An arginine on a loop, with a phenylalanine right beside it, marked the site studied here on a DUF2917 family protein from Seleniivibrio. The binder was an antibody Fv, and each trial applied mutations to the best design so far, the current lead. All structures and outcomes came from computational prediction and may not match real binding.

Target sequence: MTTKQELRLKRFQTKGFEDARSISIYCTEGSLWVTAGNSLGDRVVYAGKEIHIIASGKVVVEALADSVSFVTVMADMPQPHAKTADNN

Starting Fv: VH: EVQLVESGGGLVQPGGSLRLSCAASGFTISDYWMHWVRQAPGKGLEWVASIHPKLGGKSYADSVKGRFTISADTSKNTAYLQMNSLRAEDTAVYYCAREGGPIGDPSRRGSFHYWGQGTLVTVSS VL: DIQMTQSPSSLSASVGDRVTITCRASQSIGSNYFAWYQQKPGKAPKLLIYSASSLQSGVPSRFSGSRSGTDFTLTISSLQPEDFATYYCQQASEGSVLTFGQGTKVELK

Modelled complex:
């Protein structure tokens, strides 16, 4: 399952992504700090740059300046099939 | 030693223009958020504008949007505030300030650890 | 935008007094995004406290900062002659807008 979204963050705002197999982030304005569980070091994604992450845990994106990016998340189907949310 | 030195203040008529400079030494300005903060006579502090050249950040207080432009010349290690369409309420001492830490120090981001001496702008008929 | 409201606007105190100044944020902010400054007449502001409670290098230990919800407090445990000044709080929270409180003037009684 692949989802795409425009992500608008003001400086200091964060967005977390969980349960993803991989994430692509293309920054068009500002700059982002990207932290992934098992990745070596943190990454800065400047305007006009793209990063691809093979995720093994939570990925956190922080805006270092007011930023616009496009995020593609490749994940498995939601593990609760459509009716599980009613039970929990 | 970190130092910030403002210049370019003076007397100007309403509707006029002025450019302030903040000459930095002891650090590379492109690595930090730089700010302009003003203080009208007998009044409190007002944040005006911010820039981070490397991260591509610029921001302005609503009171100055469309009239003021912040910029930086990294080859001169200097930040600028271009002030156009000046009004009497823009009369103030203008301070340049730097945040305390770069990207990797979140506890010192957003705090102004270094300040210049200020430069006076007087807008009067 | 986040508004920062200081209280009191002014106070008179004697050397040796415990002084407390409060700054209230109009909405929740992170502790990393809050600072206190001291300003004496004719001088640039000086950072006292960053990250709500961290003491800046070279600032006397009689100064301390704390937070309770949206209320931030600057405390001077034993006021000294050099502490008569105006104090400002400042937030740098979500987004690109930064704001200062209106200031609190501390005067000798």
């Amino acid at each position: 399952m692949t989802t795409k979204q425009e992500l608008r963050l003001k400086r200091f705002q964060t967005k977390g992504f969980e349960d993803a197999r991989s994430i692509s982030i293309y920054c068009t304005e500002g700059s982002l700090w990207v932290t992934a569980g098992n990745s070596l070091g943190d990454r800065v994604v400047y305007a006009g740059k793209e990063i691809h992450i093979i995720a093994s845990g939570k990925v956190v994106v922080e805006a270092l300046a007011d930023s616009v990016s496009f995020v593609t998340v490749m994940a498995d189907m939601p593990q609760p099939h459509a009716k599980t949310a009613d039970n929990n | 030693e970190v130092q910030l030195v403002e210049s370019g203040g003076g007397l100007v008529q309403p509707g006029g223009s002025l450019r302030l400079s903040c000459a930095a030494s002891g650090f590379t300005i492109s690595d930090y958020w730089m700010h302009w903060v003003r203080q009208a006579p007998g009044k409190g502090l007002e944040w005006v504008a911010s820039i981070h050249p490397k991260l591509g950040g610029k921001s302005y207080a609503d009171s100055v949007k469309g009239r003021f432009t912040i910029s930086a010349d990294t080859s001169k290690n200097t930040a600028y505030l271009q002030m156009n369409s000046l009004r009497a309420e823009d009369t103030a001492v203008y301070y340049c300030a730097r945040e305390g830490g770069p990207i990797g120090d979140p506890s010192r981001r957003g705090s102004f650890h270094y300040w210049g001496q200020g430069t006076l702008v007087t807008v009067s008929s | 935008d986040i508004q920062m409201t200081q209280s009191p606007s002014s106070l008179s105190a004697s050397v040796g007094d415990r002084v407390t100044i409060t700054c209230r944020a109009s909405q929740s902010i992170g502790s990393n995004y809050f600072a206190w400054y001291q300003q004496k007449p004719g001088k640039a502001p000086k950072l006292l406290i960053y990250s709500a409670s961290s003491l800046q290098s070279g600032v006397p230990s009689r100064f301390s900062g704390s937070r309770s919800g949206t209320d931030f407090t600057l405390t001077i445990s034993s006021l000294q002659p050099e502490d008569f000044a105006t104090y400002y709080c400042q937030q740098a929270s979500e987004g690109s807008v930064l704001t200062f409180g209106q200031g609190t003037k501390v005067e000798l009684k």

Residues are numbered sequentially along each chain, not by an antibody scheme. In the starting model, the target's Arg11 formed a salt bridge with heavy-chain Glu99 and a backbone-to-backbone hydrogen bond with light-chain Gly95, while its neighbour Phe12 lay against light-chain Tyr33. Heavy-chain Trp33 rested on the target's Arg11 and Ala65 and hydrogen-bonded to the backbone of Leu64. Heavy-chain Lys54, Leu55 and Ile103 covered the target's Ser31, Trp33, Tyr46 and Leu64 between them. Heavy-chain Arg109 paired with the target's Glu62, and light-chain Ser96 with its Asp66.

## Trial 1: heavy-chain 55 and 106

Given heavy-chain Leu55Phe and Pro106Arg, the Fv was predicted to bind more strongly. In CDR-H2, Phe55 kept leucine's backbone hydrogen bond to the target's Ser31 and its packing on Ser31, Tyr46 and Leu64, offering that patch a broader, aromatic surface. In CDR-H3, Pro106 had made no lasting contact, whereas Arg106 lay on the target's Trp33 and formed a salt bridge with Glu62. Either change could have helped, and both were carried forward.

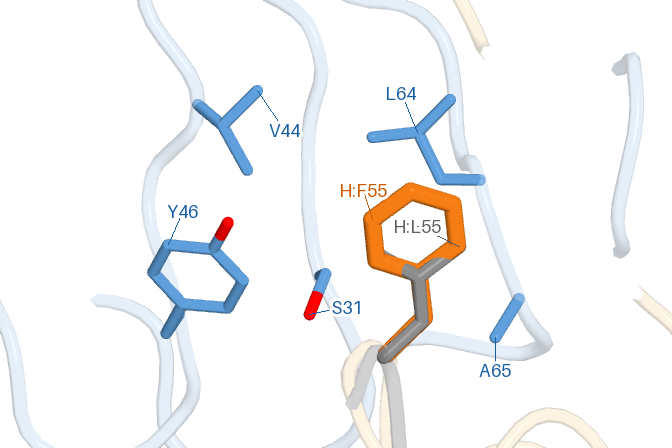
Heavy-chain Leu55Phe, with the old side chain gray, the new one orange, and target residues including Ser31, Tyr46 and Leu64 blue. Each close-up shows one of several predicted models, with close polar atoms joined by dashes; the text counts only contacts that most of the models share.

## Trial 2: heavy-chain 35

As a variant of the current lead, heavy-chain His35Glu was modelled as a far weaker binder. His35 had no stable contact with the target, yet the variant could not be placed reliably at all. This position usually faces inward in antibodies, so a negative charge may have unsettled the binding loops. The lead was unchanged.

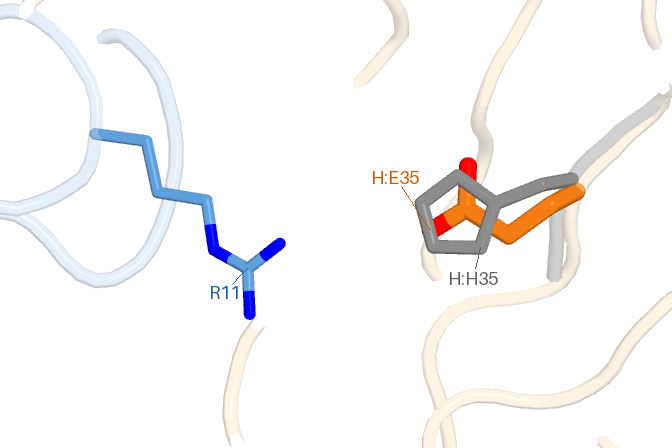
Heavy-chain His35Glu, laid onto the earlier design's pose, with the target's Arg11.

## Trial 3: heavy-chain 103 and light-chain 93

With heavy-chain Ile103Leu and light-chain Ser93Gly applied, predicted binding was enhanced. Ile103 had packed on the target's Trp33 and Leu64, while Leu103 held only Trp33 in this model. Ser93, in CDR-L3, had grazed the target's Arg11 and Phe12, and Gly93 grazed only Phe12. These contacts did not explain the gain, though glycine may have let its loop settle more comfortably. Both mutations joined the lead.

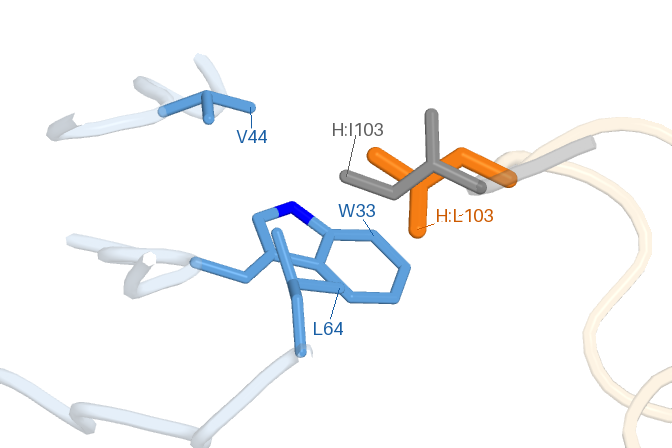
Heavy-chain Ile103Leu with the target's Trp33, Val44 and Leu64.

## Trial 4: heavy-chain 53 and 113, light-chain 33 and 98

After heavy-chain Pro53Leu and His113Phe and light-chain Tyr33Lys and Leu98Phe, the Fv was expected to bind more strongly. Neither heavy-chain position engaged the target, before or after. In CDR-L1, Lys33 packed on the target's Phe12 as tyrosine had, something a lysine can do with its long hydrocarbon stem. Phe98 brushed the target's Arg11, where leucine had made no lasting contact. The source of the gain was unclear, and all four mutations were kept.

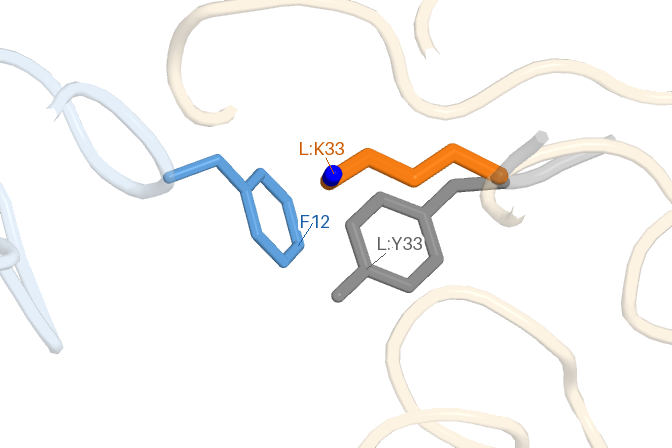
Light-chain Tyr33Lys with the target's Phe12.

## Trial 5: heavy-chain 54 and 55

Relative to the current lead, the variant with heavy-chain Lys54Ile and Phe55His was a far weaker binder in the prediction. Ile54 packed on the target's Tyr46, which Lys54 had by now only skimmed. His55 still touched the target's Ser31 and Leu64 and hydrogen-bonded to Ser31, but lost Tyr46. A smaller, more polar ring probably suited this largely hydrophobic patch less well, although Ile54 could have shared the blame. Neither was kept.

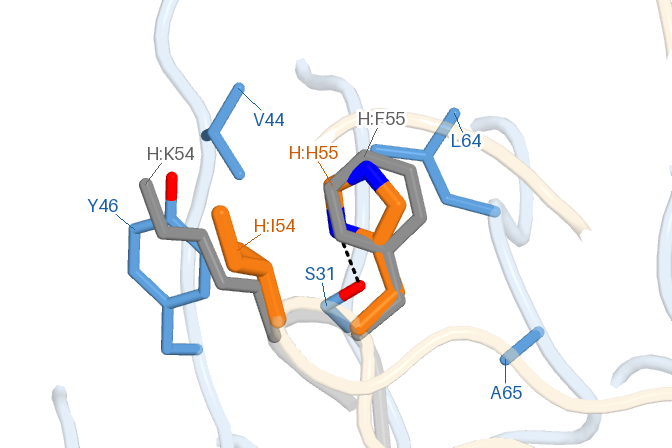
Heavy-chain Phe55His and Lys54Ile with the target's Ser31, Tyr46 and Leu64.

## Trial 6: heavy-chain 106 and light-chain 31

With heavy-chain Arg106Pro and light-chain Ser31Phe in place, computed binding was roughly maintained. Proline gave up arginine's contacts with the target's Trp33 and Glu62, and light-chain position 31 stayed clear of the target with either side chain. Unless the two mutations offset each other, the Arg106 salt bridge was worth less than it looked. The lead stayed as it was.

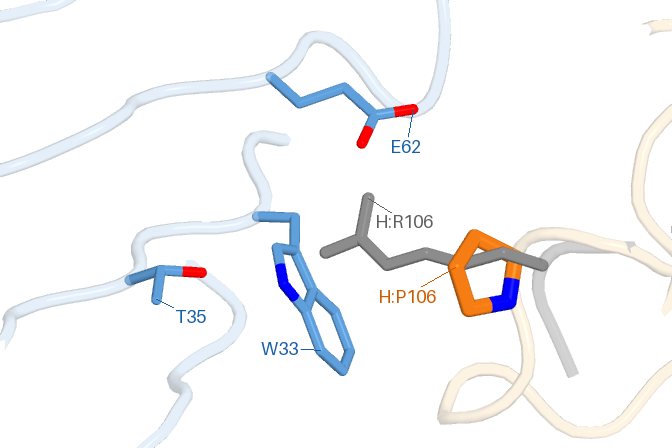
Heavy-chain Arg106Pro with the target's Trp33, Thr35 and Glu62.

## Trial 7: heavy-chain 33 and light-chain 94

Edited by heavy-chain Trp33Gln and light-chain Glu94Leu, the Fv was predicted to bind far less strongly. The tryptophan had packed on the target's Arg11 and Ala65 and bonded to the Leu64 backbone, while glutamine merely grazed Arg11. Leu94 brushed the target's Lys10, replacing a glutamate with no stable contact at this stage. The likelier cause was the loss of the indole, which combines a broad face with a hydrogen-bond donor. Both mutations were dropped.

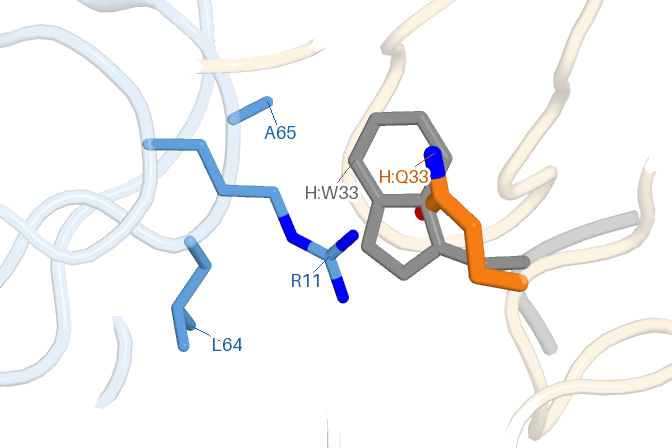
Heavy-chain Trp33Gln with the target's Arg11, Leu64 and Ala65.

## Trial 8: light-chain 92

As a variant of the current lead, light-chain Ala92Ile was a stronger predicted binder. Alanine had scarcely reached the target's Phe12, whereas isoleucine packed against it, apparently filling spare room beside the ring. Nearby, light-chain Ser96 switched its hydrogen bond from the target's Asp66 to Arg11. Because the mutation came alone, the gain belonged to it, and it entered the lead.

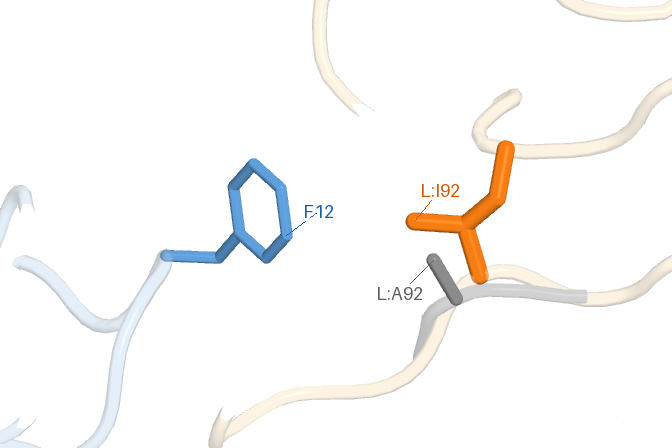
Light-chain Ala92Ile with the target's Phe12.

## Trial 9: heavy-chain 54 and 99

With heavy-chain Lys54Val and Glu99Met applied, modelled binding was greatly reduced, and no dependable complex emerged. Lys54 had only skimmed the target's Ser31 and Tyr46, but Glu99 had supplied the salt bridge to Arg11, which uncharged methionine cannot form. That loss was the natural suspect, although both variants with a branched hydrophobic residue at 54 fared badly. The lead was retained.

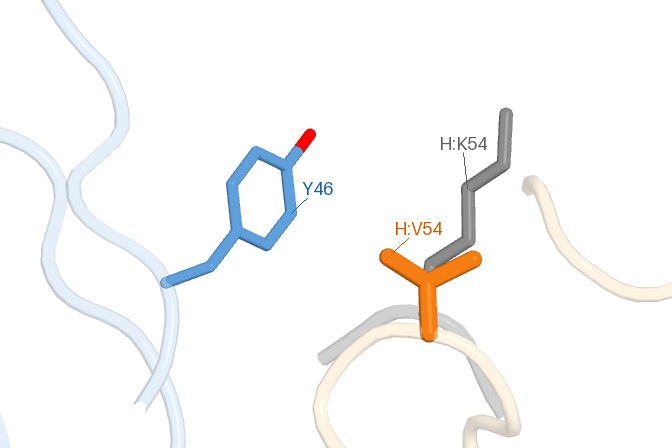
Heavy-chain Lys54Val, laid onto the earlier design's pose, with the target's Tyr46.

## Trial 10: heavy-chain 109 and light-chain 95

Given heavy-chain Arg109Tyr and light-chain Gly95Ser, the Fv was expected to bind less strongly. Arg109 had packed on the target's Phe12 and paired with Glu62, while tyrosine packed on Arg11 and Phe12 without a salt bridge. Ser95 lost glycine's backbone hydrogen bond to Arg11.

The rest of CDR-L3 shifted too: Glu94 lost the hold it had acquired on the target's Gln13, Ser96 returned from Arg11 to Asp66, and Phe98 met Phe12. The added packing apparently could not repay the lost polar contacts, and the variant was set aside.

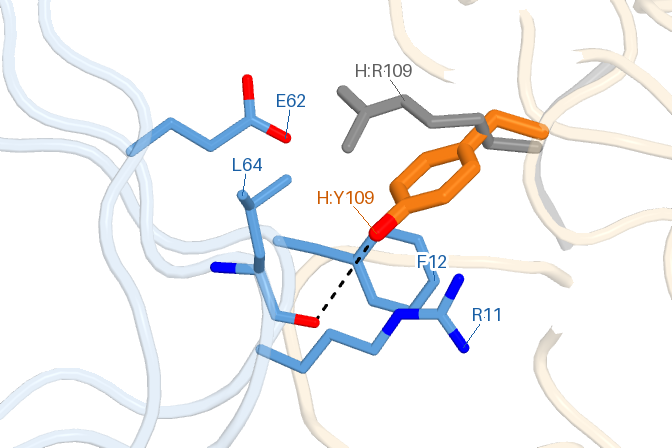
Heavy-chain Arg109Tyr with the target's Arg11, Phe12, Glu62 and Leu64.

## Trial 11: heavy-chain 57 and 106

Compared with the current lead, the variant carrying heavy-chain Gly57Asn and Arg106Asp was computed to be a weaker binder. Asn57 packed on the target's Ala65, which glycine had only grazed, but heavy-chain Phe55 lost its backbone bond to the target's Ser31. Asp106 replaced a salt bridge with a negative charge close to the target's Glu62. Repulsion, a displaced CDR-H2 or both could have been responsible. Neither mutation was kept.

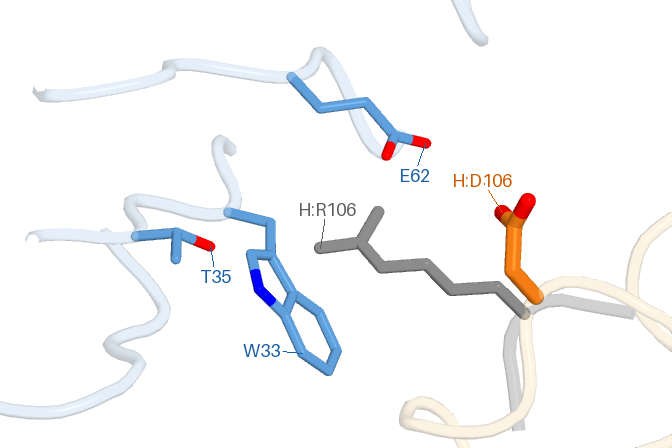
Heavy-chain Arg106Asp with the target's Trp33, Thr35 and Glu62.

## Trial 12: heavy-chain 57 and 110

With heavy-chain Gly57Arg and Gly110Val applied, predicted binding was sharply reduced. Arg57 reached the target's Glu29 with a salt bridge, packed on Ala65 and bonded to the Asp66 backbone. Val110 packed on the target's Phe12, which glycine had only brushed, and heavy-chain Lys54 and Phe55 gained packing too.

However, Phe55 again lost its bond to the target's Ser31, and heavy-chain Arg109 lost both Phe12 and Glu62. Side chains in place of these glycines seemed to push established contacts aside, and the lead was unchanged.

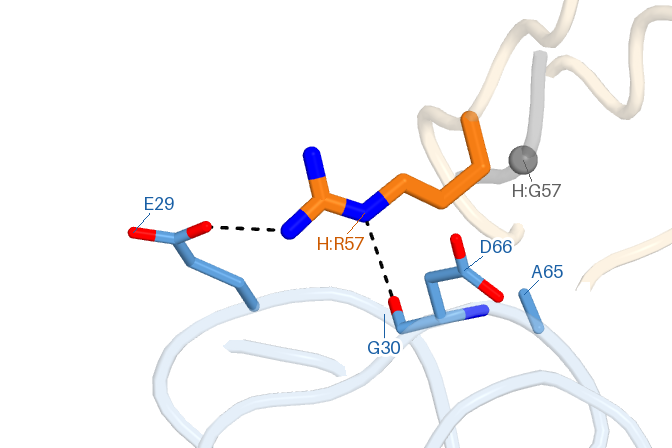
Heavy-chain Gly57Arg with the target's Glu29, Gly30, Ala65 and Asp66.

## Trial 13: heavy-chain 106 and light-chain 33

After heavy-chain Arg106Leu and light-chain Lys33Thr, the Fv was predicted to bind less strongly. Leu106 kept the packing on the target's Trp33 but not the salt bridge to Glu62, and Thr33 still met Phe12. Light-chain Glu94 and Gly95, meanwhile, lost their bonds to the target's Gln13 and Arg11. Since proline had seemed tolerable at 106, this loosening of CDR-L3 was the more plausible cause. Both mutations were dropped.

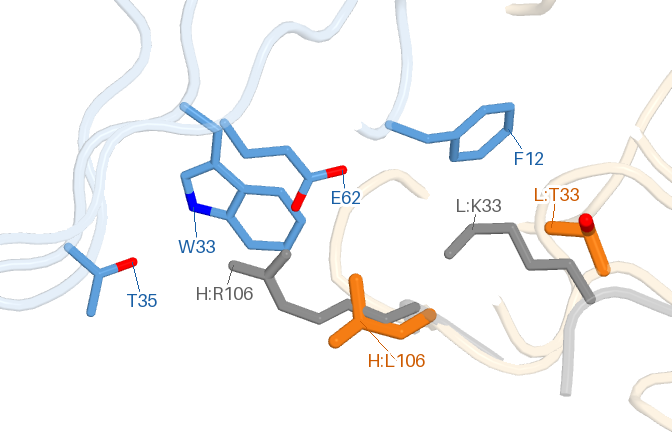
Heavy-chain Arg106Leu and light-chain Lys33Thr with the target's Phe12, Trp33, Thr35 and Glu62.

## Trial 14: heavy-chain 103

As a variant of the current lead, heavy-chain Leu103Ile was modelled as about an equally effective binder. Leucine by now touched the target's Trp33 and Leu64, while isoleucine touched only Trp33, and heavy-chain Arg106 slipped off that ring. Either isomer evidently served, hinting that the gain in Trial 3 owed more to light-chain Ser93Gly. Leu103 stayed.

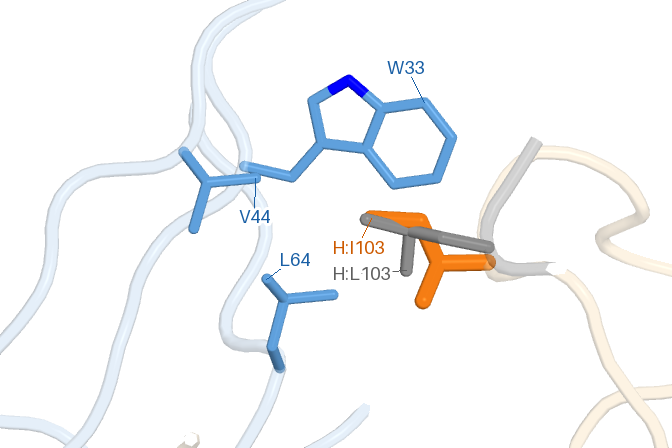
Heavy-chain Leu103Ile with the target's Trp33, Val44 and Leu64.

## Trial 15: heavy-chain 106

With heavy-chain Arg106Pro applied alone, expected binding was essentially maintained. The contacts with the target's Trp33 and Glu62 vanished at little apparent cost, perhaps because heavy-chain Arg109 already paired with Glu62, or because proline stiffened the loop. This pointed to Leu55Phe as the likelier source of the gain in Trial 1. The lead kept Arg106.

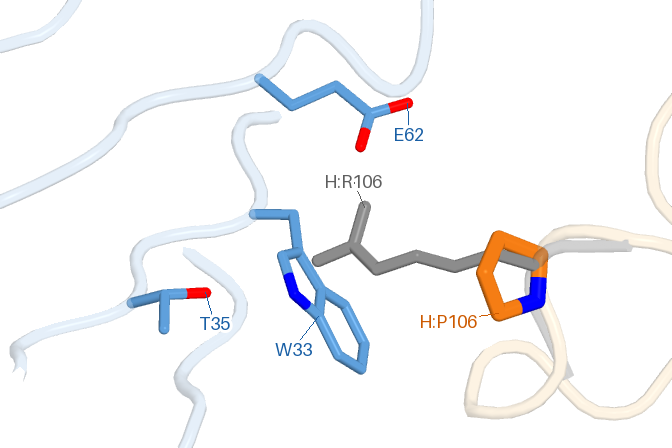
Heavy-chain Arg106Pro with the target's Trp33, Thr35 and Glu62.

## Trial 16: heavy-chain 103, 106 and 110, light-chain 94

Edited by heavy-chain Leu103Phe, Arg106Tyr and Gly110Asp and light-chain Glu94Tyr, the Fv was predicted to bind less strongly. Phe103 left the target's Trp33 and Leu64 for Val44, and Tyr106 made no lasting contact, so neither covered the target's tryptophan any longer. Asp110 pressed a charge against the target's nonpolar Phe12. Tyr94 packed on the target's Phe12 and Gln13 but lost glutamate's hydrogen bond to Gln13. No single mutation could be blamed, and none was kept.

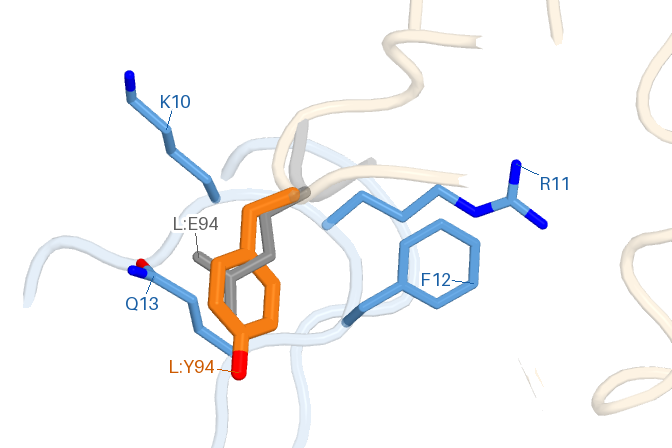
Light-chain Glu94Tyr with the target's Lys10, Arg11, Phe12 and Gln13.

## The final design and its target

The lead from Trial 8 was the best design overall, with a confidently modelled interface and far stronger predicted binding than the starting Fv. It carried heavy-chain Pro53Leu, Leu55Phe, Ile103Leu, Pro106Arg and His113Phe, and light-chain Tyr33Lys, Ala92Ile, Ser93Gly and Leu98Phe.

Final Fv: VH: EVQLVESGGGLVQPGGSLRLSCAASGFTISDYWMHWVRQAPGKGLEWVASIHLKFGGKSYADSVKGRFTISADTSKNTAYLQMNSLRAEDTAVYYCAREGGPLGDRSRRGSFFYWGQGTLVTVSS VL: DIQMTQSPSSLSASVGDRVTITCRASQSIGSNKFAWYQQKPGKAPKLLIYSASSLQSGVPSRFSGSRSGTDFTLTISSLQPEDFATYYCQQIGEGSVFTFGQGTKVELK

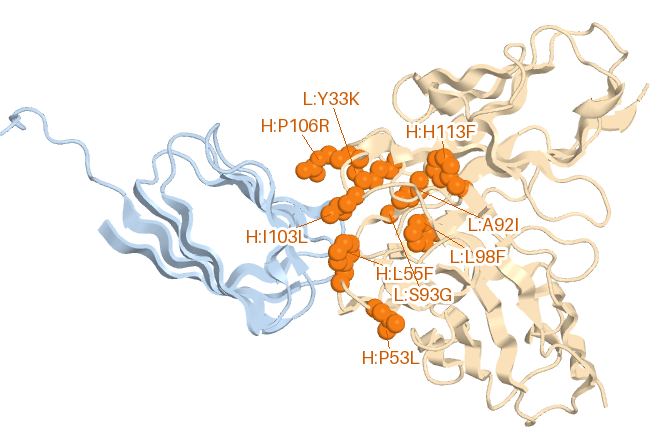
The whole final complex, with the target pale blue, the binder pale orange and the side chains that differ from the start as orange spheres.

The predictions favored surrounding the target's Arg11 with an acid at heavy-chain 99, a tryptophan at heavy-chain 33, and hydrogen bonds from light-chain Gly95 and Ser96. Beside the target's Phe12, they favored a branched hydrophobic residue at light-chain 92, the only gain traced to a single mutation. Light-chain Lys33 and heavy-chain Arg109 also lay on that ring, with Arg109 pairing with the target's Glu62 and light-chain Glu94 holding its Gln13.

On the neighbouring strands, the models preferred phenylalanine at heavy-chain 55, over the target's Ser31, Tyr46 and Leu64, and leucine or isoleucine at heavy-chain 103, over its Trp33. Heavy-chain 106 accepted arginine or proline.

The predictions argued clearly against glutamate at heavy-chain 35. Less certainly, since these mutations came with others, they disfavored an acid near the target's Glu62, branched hydrophobic residues at heavy-chain 54, and replacing the glycines at heavy-chain 57 and 110 or light-chain 95. Above all, they favored added packing that left the bonds to the target's Arg11 and Ser31 intact.